Mutating a nanobody against a DUF393 domain-containing protein

Target, a DUF393 domain-containing protein from Actinomycetes: MRGTLLFDGRCGFCTRSRDLLARVDRHHRVETVPYQHPGTPDRYGLTEQQLARAVWWIDEAGTPRASAAEAANYALSAALGTTLPLRFYRLPGIRWLQEALYRWVSNNRQRLPGTTPWCEREPGTCG

Starting nanobody: QVQLQESGGGLVQAGESLRLSCAASGGTSRIGSMGWFRQAPGKEREFVASIRLRWGTTYAMDFVKGRFTISRDNSKNTLYLQMNSLKPEDTAVYYCAAALFGEFYRSEKEYAYWGQGTQVTVSS

Backbone model:
């Protein structure tokens, strides 16, 4: 499984999370792209509001497949080369819990430890 | 910073083949995809083909599909365009371009780095 994870490149916590994912992605199955890269919303038919609220998983054909905790599990599954994270996510109680935690993290991400935001580190990649 | 240099252009007869090269230097670890564009006299620059460097997958426009093949060497520093069965309408300046992420970008504005171009002329 290969694909693209769209993330908020102006968020330090989001960038740190992206860096950790890239570290475990030993076989380079996940392309990570800041949604601030020019043309990204229009290319996938998503709004900037949708992209600012949650990460998005884009499949290899270029189709948005999932957002939020589900997208994180797609990306983790691709990076590790196994569907176990995604299968675990799909259990009813687990799905609800992970999406609830995702919402809390998303709403409080400025309080969470981060790194230099991607768009500051790689300014040529963002619009 | 990233520098792209095309080579391999020239004058050929219709039906012949030509191979274009694009050497990349100067921070190539920051590029996710590369592609070829062409501009015929009096026309706008048009996308020809691209390759996603991370996965090695390629895409080419229908007007060259089956005749042109985009590829690169394993070092990821040189991009090739093999052009077979050339026609006079393939006459153009061919440009190498590089984008920061690994998508099949077809618009000029999505490519951050450009070469100077190499002339390909196909005579009848």
């Amino acid at each position: 499984m290969r694909g693209t994870l769209l993330f908020d490149g102006r968020c330090g916590f989001c960038t740190r999370s992206r860096d950790l994912l890239a570290r475990v992605d030993r076989h380079h199955r996940v392309e990570t792209v800041p949604y601030q890269h020019p043309g990204t919303p229009d290319r996938y038919g998503l709004t900037e509001q949708q992209l600012a609220r949650a990460v998005w998983w884009i499949d290899e054909a270029g189709t948005p497949r999932a957002s939020a905790a589900e997208a994180a599990n797609y990306a983790l599954s691709a990076a590790l080369g196994t569907t176990l994270p995604l299968r675990f996510y799909r259990l009813p109680g687990i799905r609800w819990l992970q999406e609830a935690l995702y919402r809390w993290v998303s709403n409080n991400r400025q309080r969470l430890p981060g790194t230099t935001p991607w768009c500051e580190r790689e300014p040529g990649t963002c619009g | 910073q990233v520098q792209l240099q095309e080579s391999g252009g020239g004058l050929v007869q219709a039906g012949e083949s030509l191979r274009l090269s694009c050497a990349a230097s100067g921070g190539t670890s920051r590029i996710g995809s590369m592609g070829w564009f062409r501009q015929a006299p009096g026309k706008e620059r048009e996308f020809v083909a691209s390759i996603r460097l991370r996965w090695g997958t390629t895409y080419a426009m229908d007007f060259v599909k089956g005749r042109f093949t985009i590829s690169r060497d394993n070092s990821k520093n040189t991009l090739y365009l093999q052009m077979n069965s050339l026609k006079p309408e393939d006459t153009a300046v061919y440009y190498c371009a590089a984008a920061l992420f690994g998508e099949f970008y077809r618009s000029e504005k999505e490519y951050a780095y450009w070469g100077q171009g190499t002339q390909v002329t196909v005579s009848s």

Residues are numbered sequentially along each chain, not by an antibody scheme. The site comprised target strands carrying G3, T4 and E31 to P34, a helix carrying R43 and Y44, and nearby residues including H28, H37 and T125. The binder met it with R54 and W55 of CDR2 and with CDR3 residues from L100 to E110. All structures and binding effects here came from computation, not experiment. Each variant was compared with the reference, the best design up to that point, and all mutations were in the binder.

1. With F101Y in CDR3, the binder's predicted hold on the target loosened. Tyrosine kept the phenylalanine's contacts with target V33, P34, H37 and T125 and also reached E31. However, binder R54 lost its salt bridge to E31 and W55 its packing there, so the added hydroxyl may have disturbed a shared partner. The starting design remained the reference.

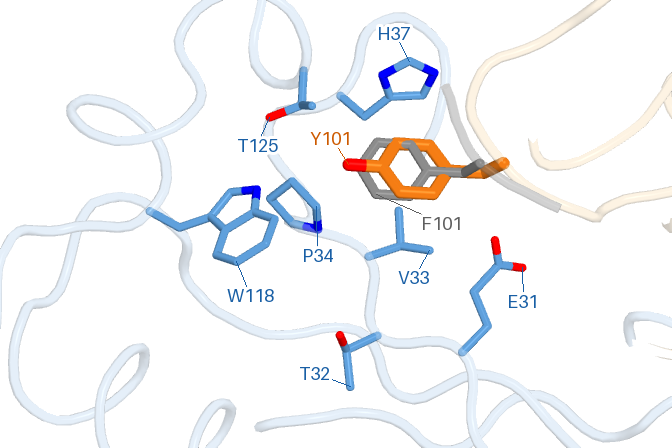
F101Y is shown with the old side chain gray, the new one orange, and target residues including E31, V33, P34 and H37 blue. The close-ups each come from a single predicted structure, whose polar contacts are dashed; the description keeps to bonds found in a majority of the models.

2. F101V with E103Q rendered the binder far less potent in the prediction, with no reliable binding pose. Valine removed the aromatic ring, while glutamine neutralized a CDR3 side chain that had hydrogen-bonded to target T4 and Y44. Either change could have been responsible.

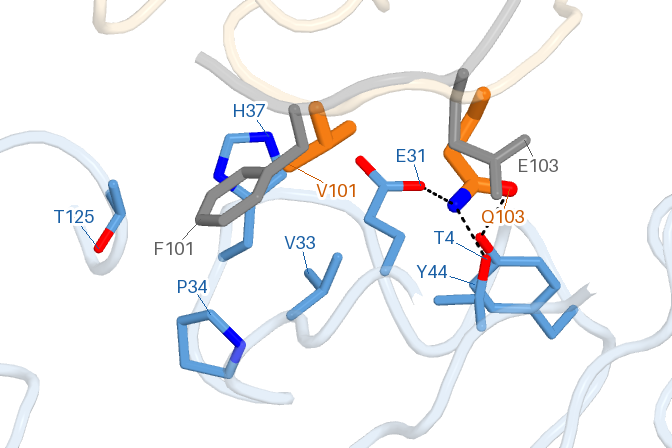
F101V and E103Q are shown with target T4, V33, P34, H37 and Y44.

3. Under the W55L and F101R variant, interaction was predicted to be strongly disfavoured, and the binder could not be placed with confidence. Its W55 had lain against target R2, G3, R29, E31 and E60 and hydrogen-bonded to the H28 backbone. Losing two aromatic side chains probably cost too much packing, though their effects were not separated.

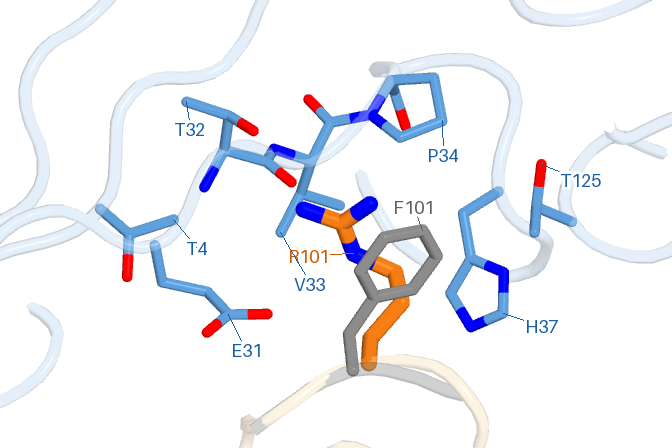
F101R is shown on the earlier design's pose, near target E31, V33, P34 and H37.

4. Scoring F101L alone suggested much poorer binding, and no convincing complex emerged. Leucine is hydrophobic but smaller than phenylalanine and branched. The target patch around V33, P34 and H37 therefore seemed to need a broad, flat ring as well as a nonpolar surface.

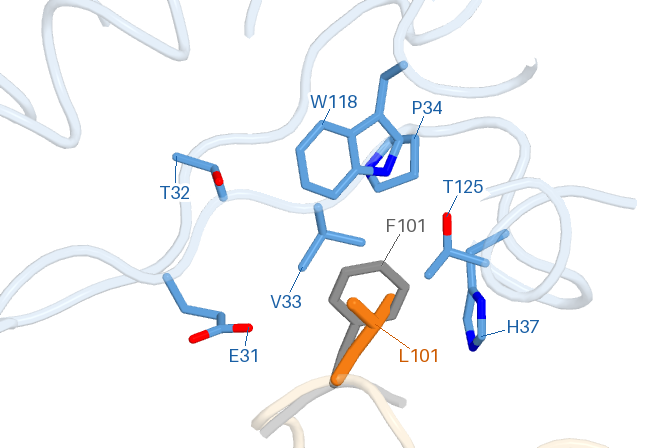
F101L is shown with target V33, P34, H37, W118 and T125.

5. Once G102Y and E103T were introduced, the binder was expected to bind far more loosely, and its position became uncertain. The G102 backbone had hydrogen-bonded to target E31, and E103 to target T4 and Y44. A bulky ring may not have fitted in place of glycine, or threonine may have been too short.

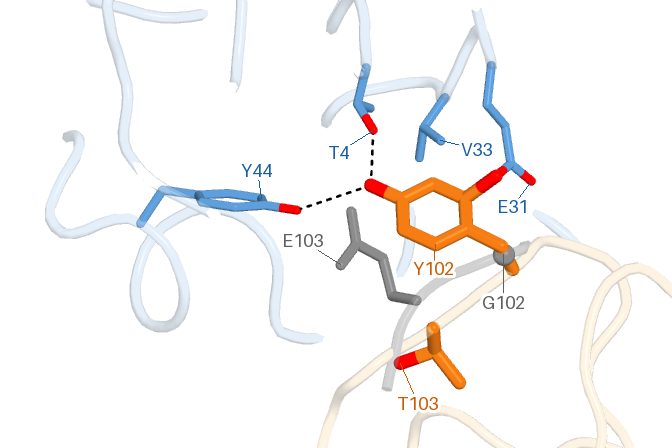
G102Y and E103T are shown with target T4, E31, V33 and Y44.

6. Predicted binding with L100A and F101Y worsened. Leucine had rested against target T125, whereas alanine only grazed E31 and H37. Tyrosine again reached target E31 as binder W55 lost it. F101Y alone had already been unfavourable, so the part played by alanine was unclear.

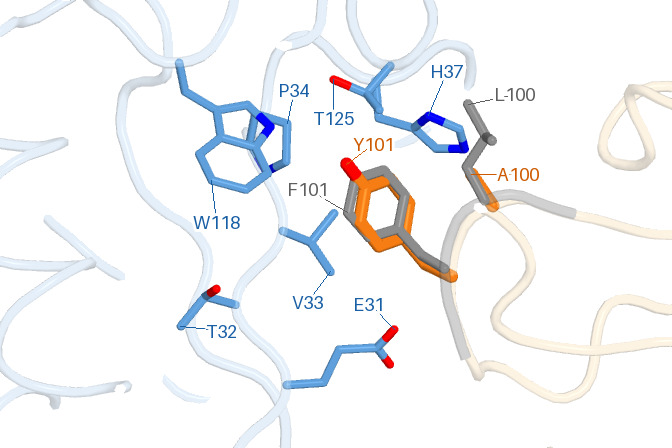
L100A and F101Y are shown with target E31, V33, P34, H37 and T125.

7. With R52K in CDR2, the modelled grip on the target weakened. Both side chains only brushed target E60, but contacts with target E31 shifted: binder F101 gained packing, W55 lost it, and R54 lost its salt bridge. Keeping the positive charge was not enough, perhaps because arginine's shape helped to organize the loop.

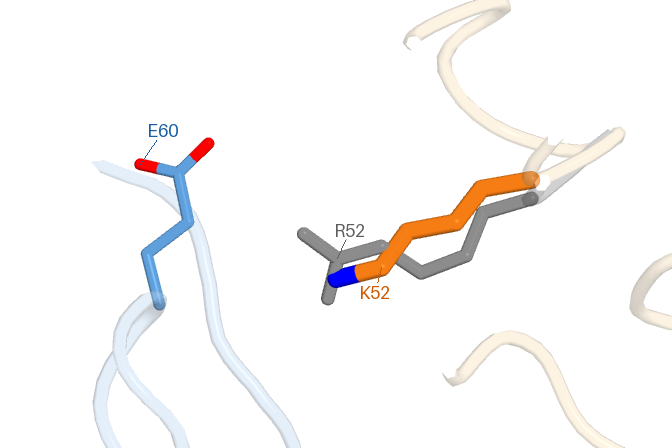
R52K is shown with target E60.

8. T57I in CDR2 made the binder a much weaker partner in the calculation, leaving no dependable pose. Threonine had made only glancing contact with target R2 and E60, so its contacts did not explain so large a loss.

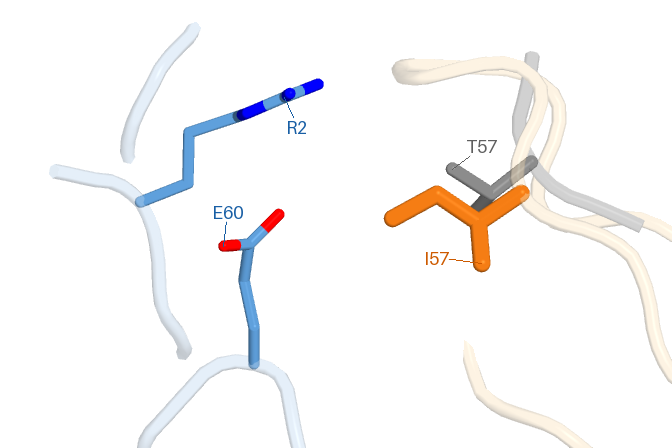
T57I is shown with target R2 and E60.

9. Under the R52H variant, the computed interaction was disfavoured. Histidine traded a faint contact with target E60 for a hydrogen bond to E31. Meanwhile, binder R54 and W55 lost their contacts with E31, and binder E103 lost its hydrogen bond to target T4. The new bond apparently did not repay those losses.

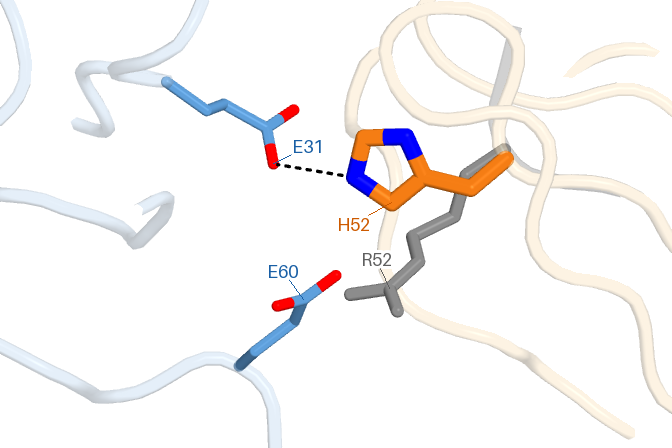
R52H is shown with target E31 and E60.

10. Scoring F101A with Y105F pointed to far poorer predicted binding, without a trustworthy pose. Alanine removed the ring that had covered target V33 and P34, while phenylalanine removed the hydroxyl from a CDR3 residue lying against target R43. The F101L result made the lost ring a likely cause, but Y105F was never tested alone.

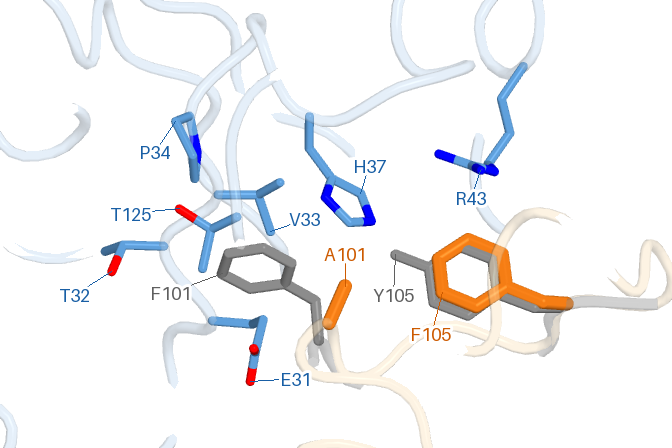
F101A and Y105F are shown on the earlier design's pose, near target V33, P34, H37 and R43.

11. Once W55F and F101Y were in place, the binder was predicted to bind much more loosely, with no well-defined complex. Both positions stayed aromatic, but phenylalanine lacks tryptophan's breadth and its ring NH, a plausible donor to the target H28 backbone. The loss exceeded that of F101Y alone, suggesting that the tryptophan itself mattered.

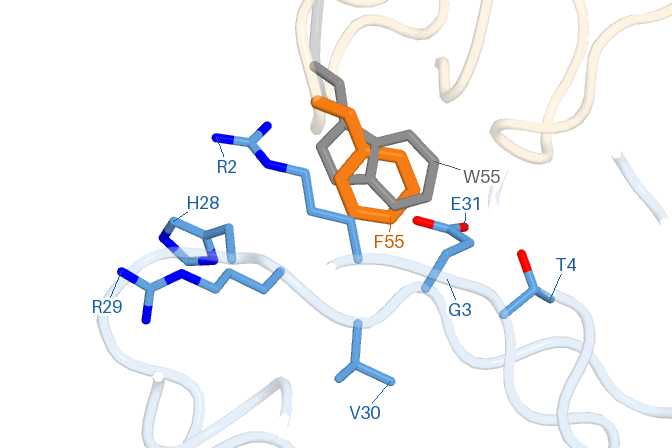
W55F is shown with target R2, G3, H28, R29 and E31.

12. Computed binding with R52E worsened sharply, and no pose was reliable. The mutation reversed a charge near the acidic target residues E60 and E31, making repulsion a reasonable explanation. The starting design was still the reference.

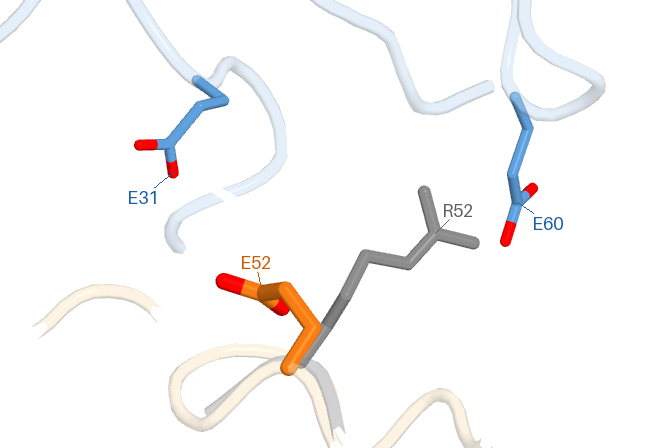
R52E is shown on the earlier design's pose, near target E31 and E60.

13. With R54W and E110W, the binder's predicted hold was about the same. Binder W54 gave up the salt bridge to target E31 but lay against H28, V30 and E31 and hydrogen-bonded to the H28 and V30 backbones. Binder W110 exchanged a salt bridge to target R43 for packing against G39 and R43. Elsewhere, gains included a salt bridge from binder R52 to target E31, while binder W55 lost some packing and E103 its bond to target T4. These changes seemed to cancel, and neither mutation was kept.

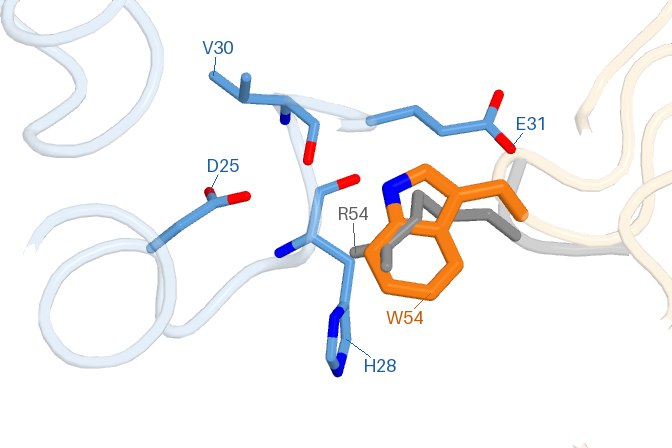
R54W is shown with target D25, H28, V30 and E31.

14. L100N rendered the binder more potent in the prediction. Asparagine lay against target T125 as leucine had, and the gains came nearby: binder F101 added target E31 and W118, and binder Y105 added target H37, although W55 lost its E31 contact. A smaller, polar residue may have let CDR3 settle more closely. This variant became the reference.

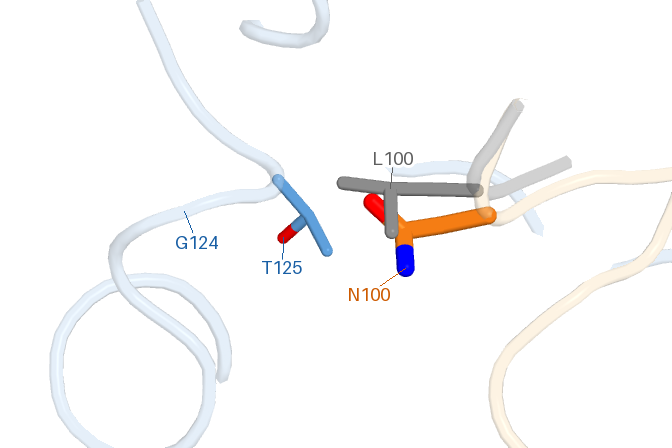
L100N is shown with target G124 and T125.

15. Under the R52H and N100D variant, interaction was expected to be strongly disfavoured. In the new reference, binder R52 hydrogen-bonded to the target E60 backbone, whereas histidine only skimmed E31. Aspartate kept the contact with target T125, but binder E110 lost its backbone bond to target H37. R52H had been harmful before, and the extra negative charge may have added to the cost. Both mutations were discarded.

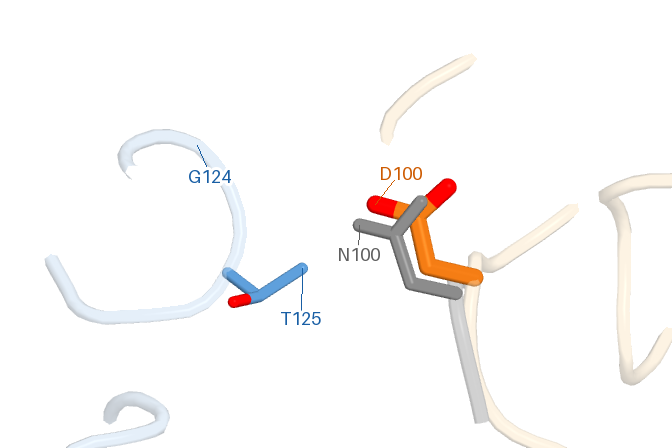
N100D is shown with target G124 and T125.

16. Modelling T57H with E103H suggested much poorer binding. Binder position 57 remained marginal to the interface. Binder H103 contacted target R43 and hydrogen-bonded to Y44, but lacked the reference glutamate's hydrogen bond to T4 and salt bridge to R43. Binder F101, Y105 and E110 also lost contacts. An acid probably suited this site better, though neither mutation was isolated.

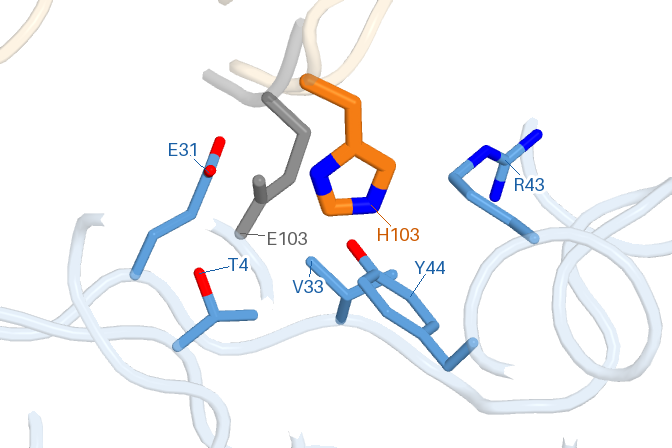
E103H is shown with target T4, R43 and Y44.

17. Once F104W was introduced into CDR3, the modelled binder bound far more loosely and had no credible placement. The F104 backbone had hydrogen-bonded to target R43. Tryptophan could in principle make the same bond, so its bulk may instead have distorted the loop.

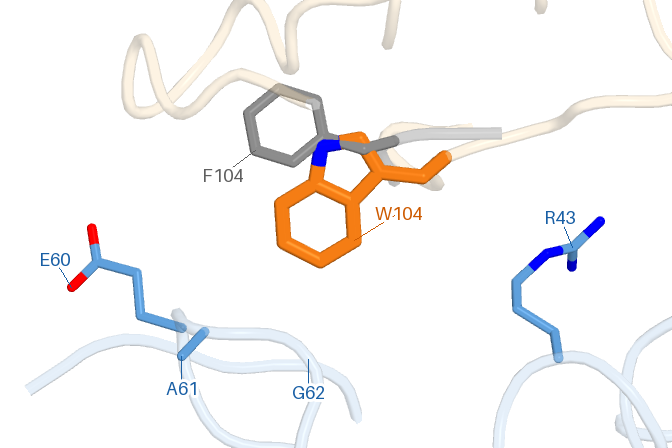
F104W is shown with target R43, E60, A61 and G62.

18. Predicted binding with T57S and F104L improved. Neither new residue held a steady target contact, so the light touch of T57 on target R2 and E60 and the backbone bond from F104 to target R43 were gone. Binder K109, however, gained packing against target G39. Smaller side chains may have eased the fit, but the contacts explained little, and neither mutation could be credited alone. Both were kept.

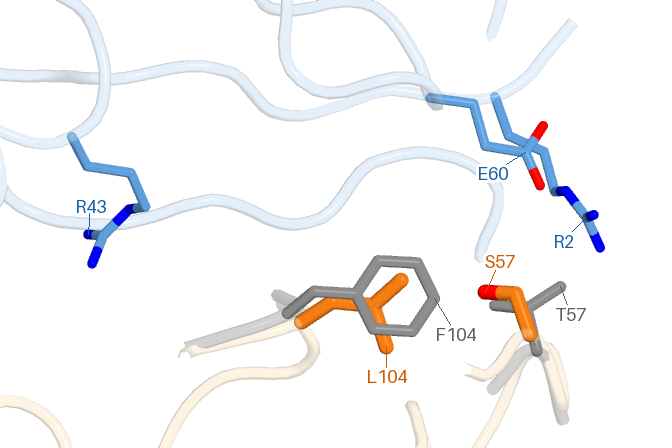
T57S and F104L are shown with target R2, R43 and E60.

The best design overall carried T57S, L100N and F104L. It had a confidently modelled interface and was predicted to bind far better than the start.

Final nanobody: QVQLQESGGGLVQAGESLRLSCAASGGTSRIGSMGWFRQAPGKEREFVASIRLRWGSTYAMDFVKGRFTISRDNSKNTLYLQMNSLKPEDTAVYYCAAANFGELYRSEKEYAYWGQGTQVTVSS

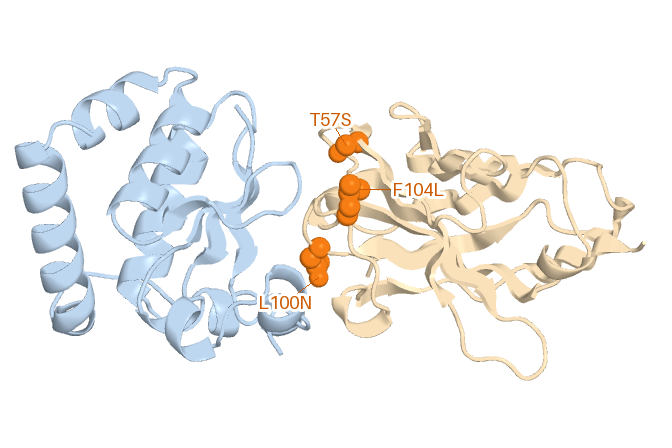
The final complex is shown with the target pale blue, the binder pale orange, and the side chains changed by T57S, L100N and F104L as orange spheres.

For this target, the predictions favoured two aromatic anchors on the binder: tryptophan at 55, against target R2, G3, H28 and R29, and phenylalanine at 101, against target V33, P34, H37 and W118. Around them, they favoured arginine at 52 for the target E60 backbone, glycine at 102 for target E31 and glutamate at 103 for target T4, although 55, 102 and 103 were only changed in paired mutations. Binder Y105, K109 and E110 completed the interface, the last two forming salt bridges with target D42 and R43. Positions 54 and 110 accepted a pair of tryptophans without benefit.

The predicted gains came from smaller residues beside the anchors: neutral asparagine at 100, and serine at 57 together with leucine at 104. The predictions argued against replacing either anchor or R52, even with a similar residue, and against adding bulk at 57 or 104.